Side-chain changes in a minibinder for a Bacillaceae glyoxalase family protein

The target was a glyoxalase/bleomycin resistance protein/dioxygenase from Bacillaceae.

Target sequence: MAGHASEELSKGGKKSTTDIKKDGAILPEIGTVFIPVQDIRQGAMWYSRLLAVPYKEEFPHDHLYILPLSGVNIVLDSKRYNQESIYKNPVFHLNTNDIHEAYLQVQEMEAGWIGSIEHGHYFSFQDPDGNMLMICQC

Starting minibinder: GPLTARERALEKTKAAFQNGENEAEFTAEEAAALREVLARLNGSKRKLVLEDVDGRLRFRFREVPQ

Here is the predicted structure of the unmutated complex.
């Protein structure tokens, strides 16, 4: 009989190199960020233009819209919208390769309040419904 | 390294917006670079345009026909 599997391989190395679920029921990942919007169609169009992703006329359950992003999905939700649910502070940031061009684009987007570029690499601004967003050249 | 004409134009435009101003002086190189950037922006119902007014460039928002 082939004796023992290597104890150092069995107890430590194997699971830490390939397993993504070795120590808990909650995965170390973010699935979705939800953004409350007043009008699901107008919100979907505005965010699709902001992020230069295709717009599709598809609204799951009549109040959701899934933005087709790489990585973490953003889902717009018109049932979540009210003055208490909008983001008063940024809780995530969007990325850019050029913060100055992003700043000019946001100026064209008919956003809400637009802050100043800080430290040369990020700024905050509001979407049309007042959600505070952030763009960073990180 | 020294700023490019594009970077100088973008800094001038940023400064103007942050100060509530609608014009700035641009060299010919800076203006050309800025117009190229503006042409590429994926805006919404309006565009930022440059107008030459008495030897100065003024930025304005103009509605885009849909």
């Amino acid at each position: 009989m082939a004796g023992h599997a290597s104890e150092e391989l069995s107890k430590g190395g194997k699971k830490s190199t390939t397993d993504i679920k070795k120590d808990g029921a909650i995965l170390p990942e973010i699935g979705t960020v939800f953004i409350p919007v007043q009008d699901i169609r107008q919100g979907a169009m505005w965010y699709s233009r902001l992020l230069a992703v295709p717009y599709k006329e598809e609204f799951p359950h009549d109040h959701l819209y899934i933005l087709p992003l790489s990585g973490v999905n953003i889902v717009l939700d018109s049932k979540r919208y009210n003055q208490e649910s909008i983001y008063k502070n940024p809780v995530f940031h969007l990325n850019t390769n050029d913060i100055h061009e992003a700043y000019l684009q946001v100026q064209e987007m008919e956003a809400g309040w637009i802050g100043s570029i800080e430290h040369g690499h990020y700024f905050s601004f509001q979407d049309p419904d007042g959600n505070m967003l952030m763009i960073c050249q990180c | 390294g020294p700023l490019t004409a594009r970077e100088r134009a973008l800094e001038k435009t940023k400064a103007a917006f942050q100060n509530g101003e609608n014009e700035a002086e641009f060299t010919a190189e800076e203006a050309a670079a800025l117009r190229e950037v503006l042409a590429r922006l994926n805006g919404s119902k309006r565009k930022l345009v440059l107008e030459d007014v008495d030897g100065r460039l003024r930025f304005r928002f103009r509605e885009v026909p849909q």

All structures and binding outcomes here were predicted by a model, and none was measured in an experiment.

1. The starting design served as the first reference, and received Gly43Asp and Lys47Tyr. The backbone of Gly43, in a binder loop, had hydrogen-bonded to target Arg49, while Lys47, on the first strand, had formed a salt bridge with target Glu108. The variant scored below the reference. It could not be placed reliably on the target, so its contacts were unknown. Losing the charge pair or the flexibility of glycine may have been responsible.

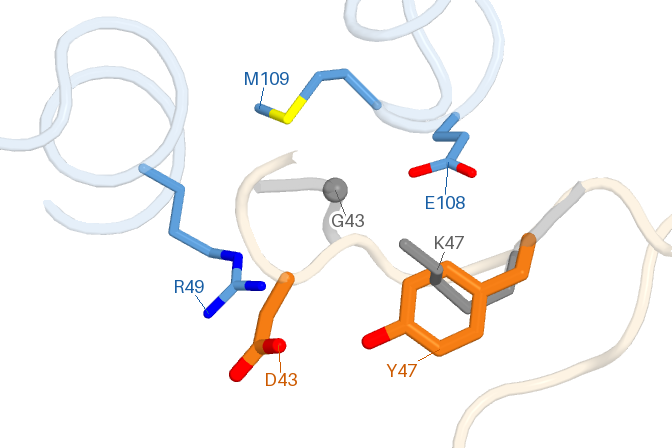
Gly43Asp and Lys47Tyr laid onto the reference pose, with old side chains in gray, new ones in orange, and target Arg49, Glu108 and Met109 in blue. These views use one predicted model apiece and draw its polar contacts as dashes; the description keeps to bonds found in a majority of the models.

2. This trial combined Gln18Asp, Val37Phe and Lys45Ser. On the binder's first helix, Gln18 had touched target Ser116 and hydrogen-bonded to the backbone of Ile117. Val37, on its second helix, had rested against target Glu101, and loop residue Lys45 against target Glu110. The changes were expected to reduce affinity. No dependable binding pose emerged, though aspartate may have been too short for the backbone bond, or phenylalanine too bulky for valine's space.

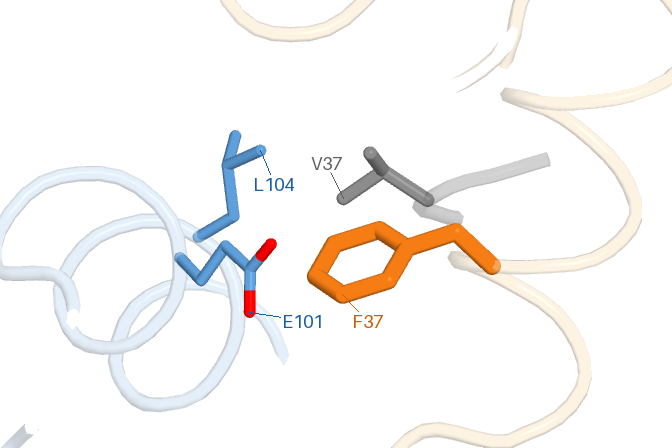
Val37Phe beside target Glu101 and Leu104.

3. Next came Lys14Ala, Leu38Val and Asn42Arg. Binder Lys14 had lain against target His100 and Ile117, and Leu38 had only grazed target Leu104. In the loop, Asn42 had hydrogen-bonded to the backbone of target Arg49 and, through its own backbone, to target Gln105. This variant scored far above the reference and replaced it. Arg42 kept both bonds, added one to the backbone of target Leu50, and packed against target Arg49, Ala52 and Gln105. Ala14 sat against target His100 and Tyr103, while Val38 brushed target Glu108. Arginine's long reach and multiple hydrogen-bond donors plausibly suited the target's backbone carbonyls, although the credit belonged to the three changes together.

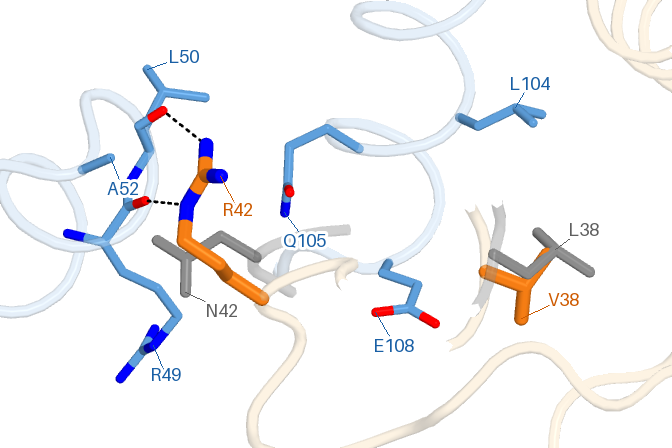
Asn42Arg and Leu38Val with target Arg49, Leu50, Ala52, Leu104, Gln105 and Glu108.

4. Glu11Arg and Phe17Leu altered the first helix, where Glu11 had contacted target His100 and Phe17 had covered target Leu104. The pair was expected to enhance affinity and was carried forward into the new reference. Arg11 still touched His100, while Leu17 only skimmed target Tyr103, Leu104 and Gln107. Farther away, binder Gly43 gained a hydrogen bond to target Arg49, and binder Ser44 and Lys45 gained backbone bonds with target Glu108. A smaller residue at 17 may have let the loop settle closer, but the charge reversal at 11 could also have contributed.

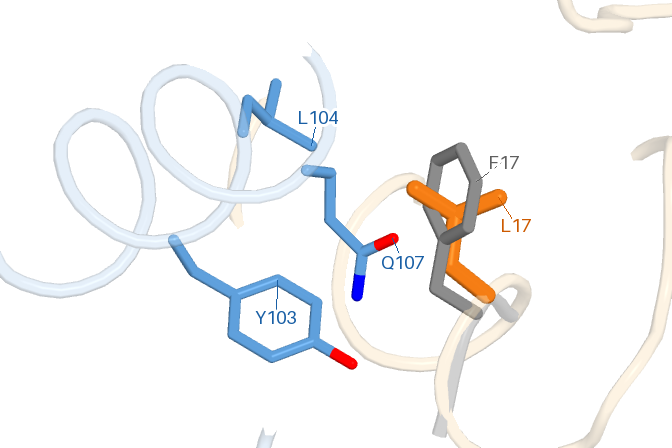
Phe17Leu near target Tyr103, Leu104 and Gln107.

5. Gln18His and Arg42Thr replaced two side chains that had bonded to the target's backbone, Gln18 at Ile117 and Arg42 at Arg49 and Leu50. The result scored far below the reference. His18 touched only target Ser116, Thr42 bonded only to target Gln105, and binder Gly43 lost its bond to Arg49. Neither replacement seemed able to put a donor where the original had, which probably loosened two separate anchors.

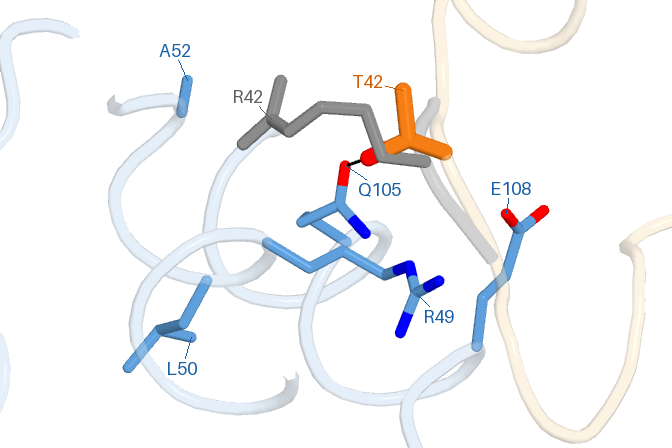
Arg42Thr with target Arg49, Leu50, Ala52, Gln105 and Glu108.

6. Two arginines were exchanged in Arg6Lys and Arg42Ile. Binder Arg6 had formed salt bridges with target Asp98 and Glu101, and Arg42 had held the backbone of target Arg49 and Leu50. A large reduction in affinity was expected. Lys6 kept only the Glu101 bridge, and Ile42 made no lasting contact with the target. Isoleucine's side chain cannot donate hydrogen bonds, which likely accounted for part of the loss.

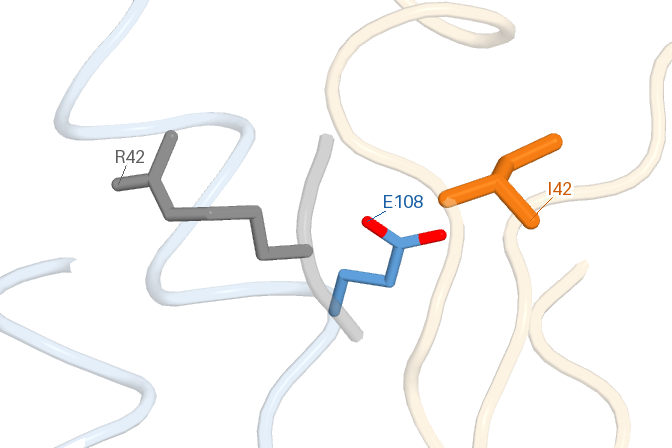
Arg42Ile near target Glu108, with the old binder laid onto the new pose.

7. Ala14Glu, Leu41Ile and Arg42Leu were tried together. Ala14 had fitted against target His100 and Tyr103, Leu41 against target Leu104, Gln105 and Glu108, and Arg42 had reached target Arg49 and Leu50. The combination scored far below the reference. Glu14 hydrogen-bonded to His100, Ile41 contacted target Glu101 and Leu104, and Leu42 lay against Gln105 and Glu108. These contacts apparently could not make up for the bonds to the target's backbone lost from binder positions 42 and 18.

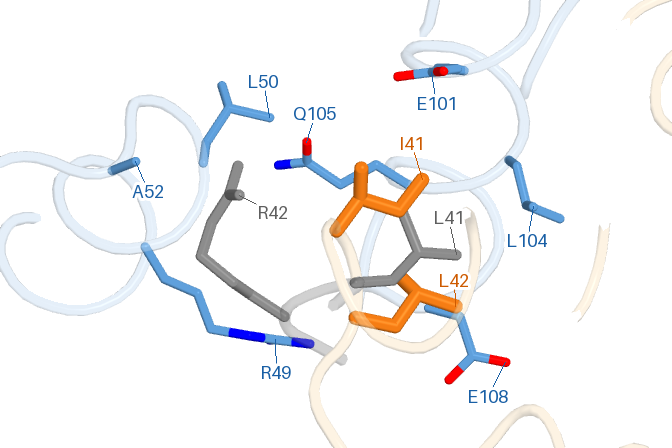
Arg42Leu and Leu41Ile among target Arg49, Leu50, Glu101, Leu104, Gln105 and Glu108.

8. The next changes were Arg6Met and Ser44Asn. Arg6 had paired with target Asp98 and Glu101, while Ser44 had touched target Arg49 and bonded to the backbones of target Glu108 and Glu110. Affinity was expected to fall sharply. The model found no convincing arrangement for the complex. Methionine lacks the charge for a salt bridge, and asparagine may have fitted poorly in serine's place, but both explanations remained conjecture.

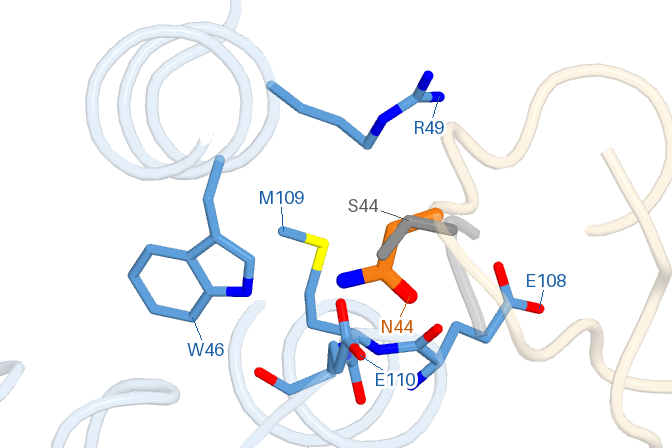
Ser44Asn laid onto the reference pose, with target Trp46, Arg49, Glu108, Met109 and Glu110.

9. Leu10Lys and Lys47Asn each faced an acidic residue: Leu10 had packed against target Glu101, and Lys47 had paired with target Glu108. This design scored far below the reference. Lys10 formed salt bridges with target Asp98 and Glu101, but binder Arg6 lost those same bridges, and Asn47 hardly reached Glu108. The new lysine seemed merely to take over its neighbor's partners, leaving nothing to offset the missing pair at 47.

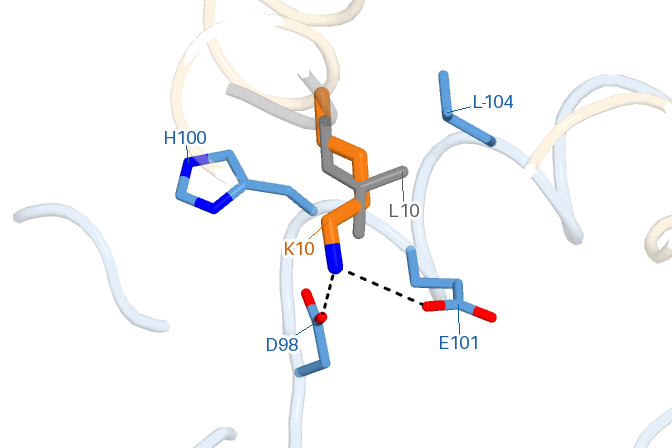
Leu10Lys beside target Asp98, His100, Glu101 and Leu104.

10. This trial introduced Thr13Phe, Lys45Gly and Leu48Pro. Thr13 had touched target Leu104 and Lys45 target Glu110, and the backbones of binder Lys45 and Leu48 had both bonded to target Glu108. The set was expected to reduce affinity greatly. Phe13 stayed on Leu104, but Gly45 had no stable contact and Pro48 only grazed Glu108. Proline has no backbone NH to donate and glycine adds flexibility, so the two may have unsettled the segment around Glu108.

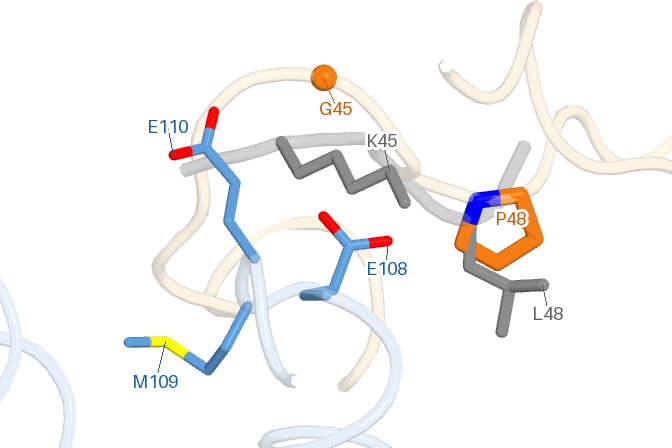
Lys45Gly and Leu48Pro with target Glu108, Met109 and Glu110.

11. Arg6Lys and Ala14Glu returned as a pair. Arg6 had bridged target Asp98 and Glu101, and Ala14 had sat against target His100 and Tyr103. Together they scored below the reference. Lys6 kept both bridges this time, and Glu14 added a hydrogen bond to His100 and contact with target Ile117. Other contacts came and went without clearly explaining the result. The drop was milder than in trials 6 and 7, consistent with the loop changes there having added to the cost.

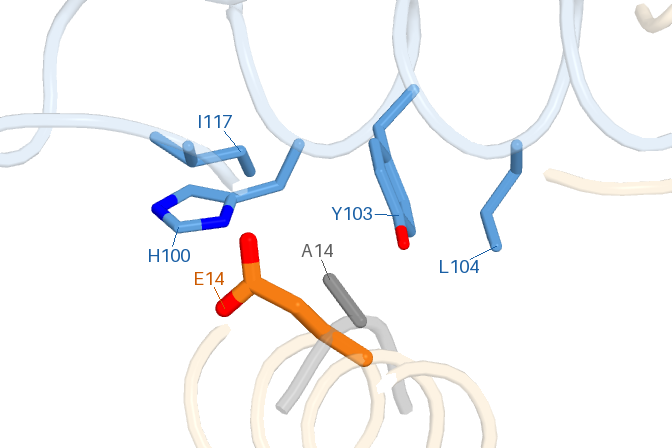
Ala14Glu among target His100, Tyr103, Leu104 and Ile117.

12. Arg42Lys and Arg46Lys each swapped one positive side chain for another. Arg42 had bonded to the backbone of target Arg49 and Leu50, and Arg46 to both the backbone and side chain of target Gln107, while also contacting target Glu108. The swaps were expected to reduce affinity. Each lysine kept only a bond made by its own backbone, Lys42 to target Gln105 and Lys46 to Glu108. Arginine's broad guanidinium group therefore seemed to offer something that charge alone did not.

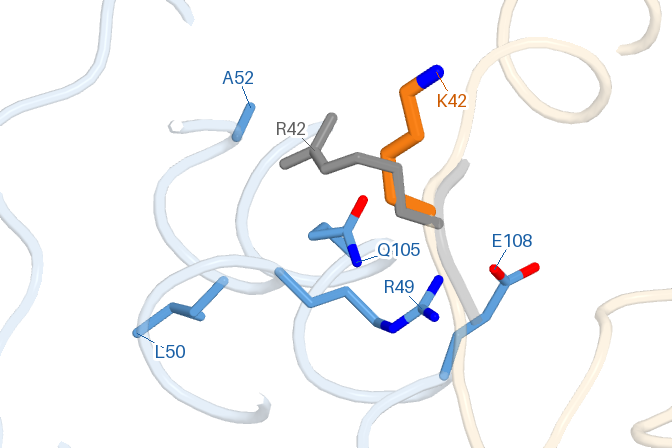
Arg42Lys with target Arg49, Leu50, Ala52, Gln105 and Glu108.

13. Leu10Phe and Gly43Ser enlarged two binder residues. Leu10 had leaned on target Glu101, and the Gly43 backbone had bonded to target Arg49 and Glu108. The variant scored far below the reference. Phe10 spread across target Asp98, His100 and Glu101, and Ser43 bonded to both Arg49 and Glu108, although binder Lys47 lost its packing against Glu108. The contacts did not explain so large a drop. One possibility was that the loop needed a backbone shape best suited to glycine.

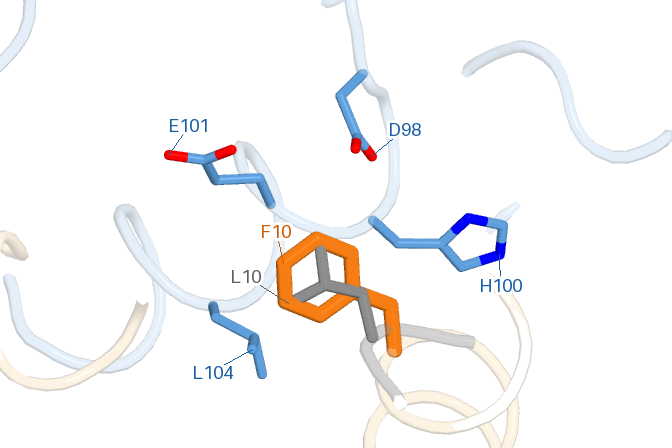
Leu10Phe beside target Asp98, His100, Glu101 and Leu104.

14. Leu10His, Arg11Met and Arg46Glu followed. Leu10 had touched target Glu101, Arg11 target His100, and Arg46 target Gln107 and Glu108. A steep loss of affinity was expected. The binder's placement was too uncertain for new contacts to be read. Glutamate at 46 could not supply arginine's hydrogen-bond donors and might have been repelled by Glu108, though the helix changes may also have mattered.

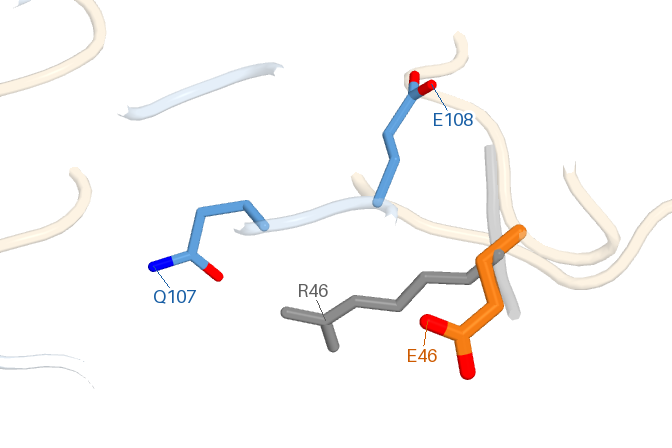
Arg46Glu laid onto the reference pose, with target Gln107 and Glu108.

15. Leu34Glu was paired with Lys47Arg. Leu34, on the second helix, had made only glancing contact with target Leu104, while Lys47 had formed its salt bridge with target Glu108. The pair scored far below the reference. Glu34 remained at the edge of Leu104, Arg47 failed to keep the bridge despite its charge, and binder Arg42 and Gly43 lost the bonds made by their backbones. A charge at a formerly hydrophobic position, or a bulkier group at 47, may have disturbed the loop between them.

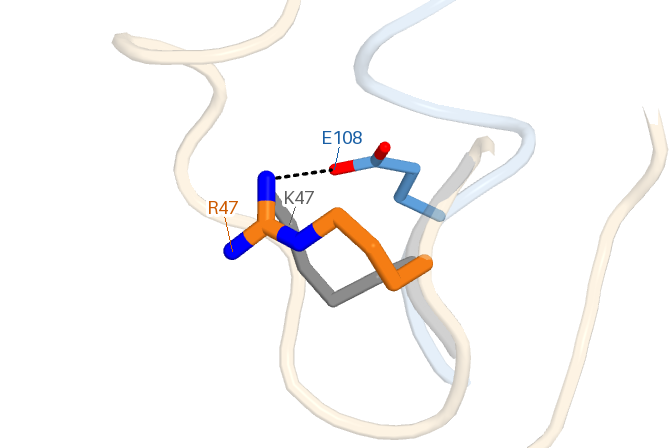
Lys47Arg next to target Glu108.

16. Ala14Ile, Leu17Val and Leu34Ala resized three nonpolar side chains. Ala14 had contacted target His100 and Tyr103, Leu17 had skimmed target Tyr103, Leu104 and Gln107, and Leu34 had just reached Leu104. These changes were expected to reduce affinity substantially. The binder shifted, with Ile14 now also touching Leu104, Val17 and Ala34 making no consistent contact, and binder Glu7 approaching the like charge of target Asp98. Extra bulk at 14 and less at the other two sites may have tilted the helices.

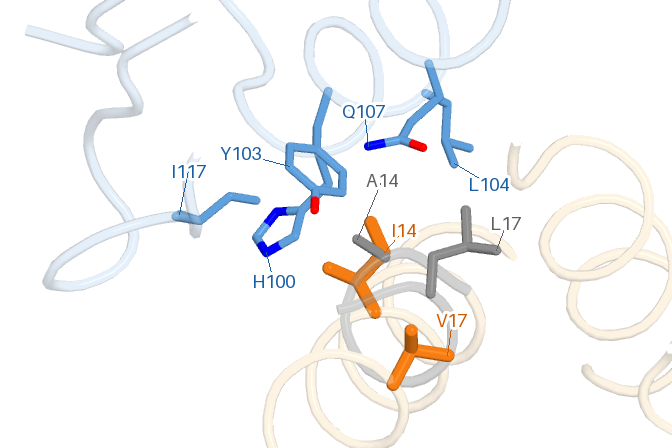
Ala14Ile and Leu17Val with target His100, Tyr103, Leu104, Gln107 and Ile117.

17. Arg42Lys, Lys47Glu and Phe61Leu were combined. Arg42 had bonded to target Arg49 and Leu50, Lys47 had paired with target Glu108, and Phe61, on the second strand, had rested on target Gln107. The design scored far below the reference. Leu61 preserved the Gln107 contact, but Lys42 scarcely met Arg49, Glu47 scarcely met Glu108, and binder Gly43 lost both its hydrogen bonds. Giving up the salt bridge at 47 probably compounded the loss of arginine's bonds at 42.

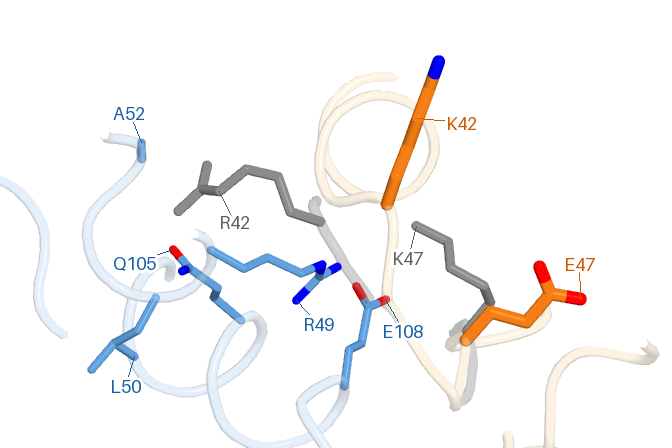
Arg42Lys and Lys47Glu with target Arg49, Leu50, Ala52, Gln105 and Glu108.

The best design in the series was the variant from trial 4, carrying Glu11Arg, Lys14Ala, Phe17Leu, Leu38Val and Asn42Arg. It scored far above the starting design, and its interface was predicted with confidence.

Final sequence: GPLTARERALRKTAAALQNGENEAEFTAEEAAALREVVARLRGSKRKLVLEDVDGRLRFRFREVPQ

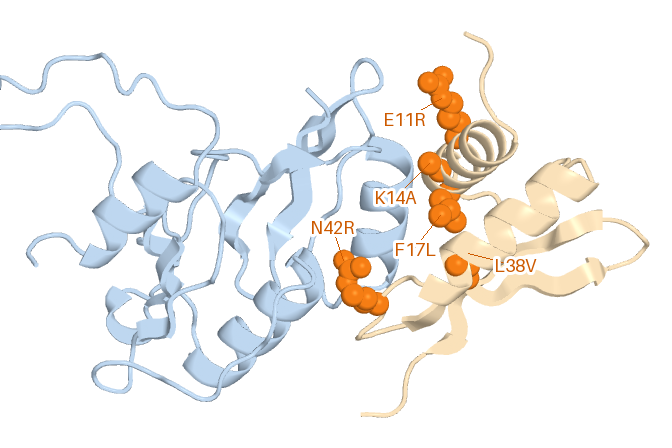
The whole final complex, with the target in pale blue, the binder in pale orange and the side chains that differ from the start as orange spheres.

The predictions favored a binder whose loop and first strand, positions 41 to 48, carried much of the interface. Since every trial changed several residues, the preferences at single positions were inferences. The best supported was arginine at 42, bonding to the backbone of target Arg49 and Leu50: every variant with threonine, isoleucine, leucine or lysine there scored lower. Around it, the favored binder had Leu41 for packing, small residues at 43 and 44, Arg46 donating bonds to target Gln107, and Lys47 pairing with target Glu108, which was also held by several binder backbone groups.

On the first helix, the predictions favored Arg6 opposite target Asp98 and Glu101, leucine at 10, a small alanine at 14 against target His100 and Tyr103, and Gln18 reaching the backbone of target Ile117. They weighed against acidic residues at binder positions 43, 46 and 47, proline at 48, a competing positive charge at 10, and treating lysine and arginine as interchangeable. Above all, they favored preserving the loop's hydrogen bonds over adding side-chain contacts elsewhere.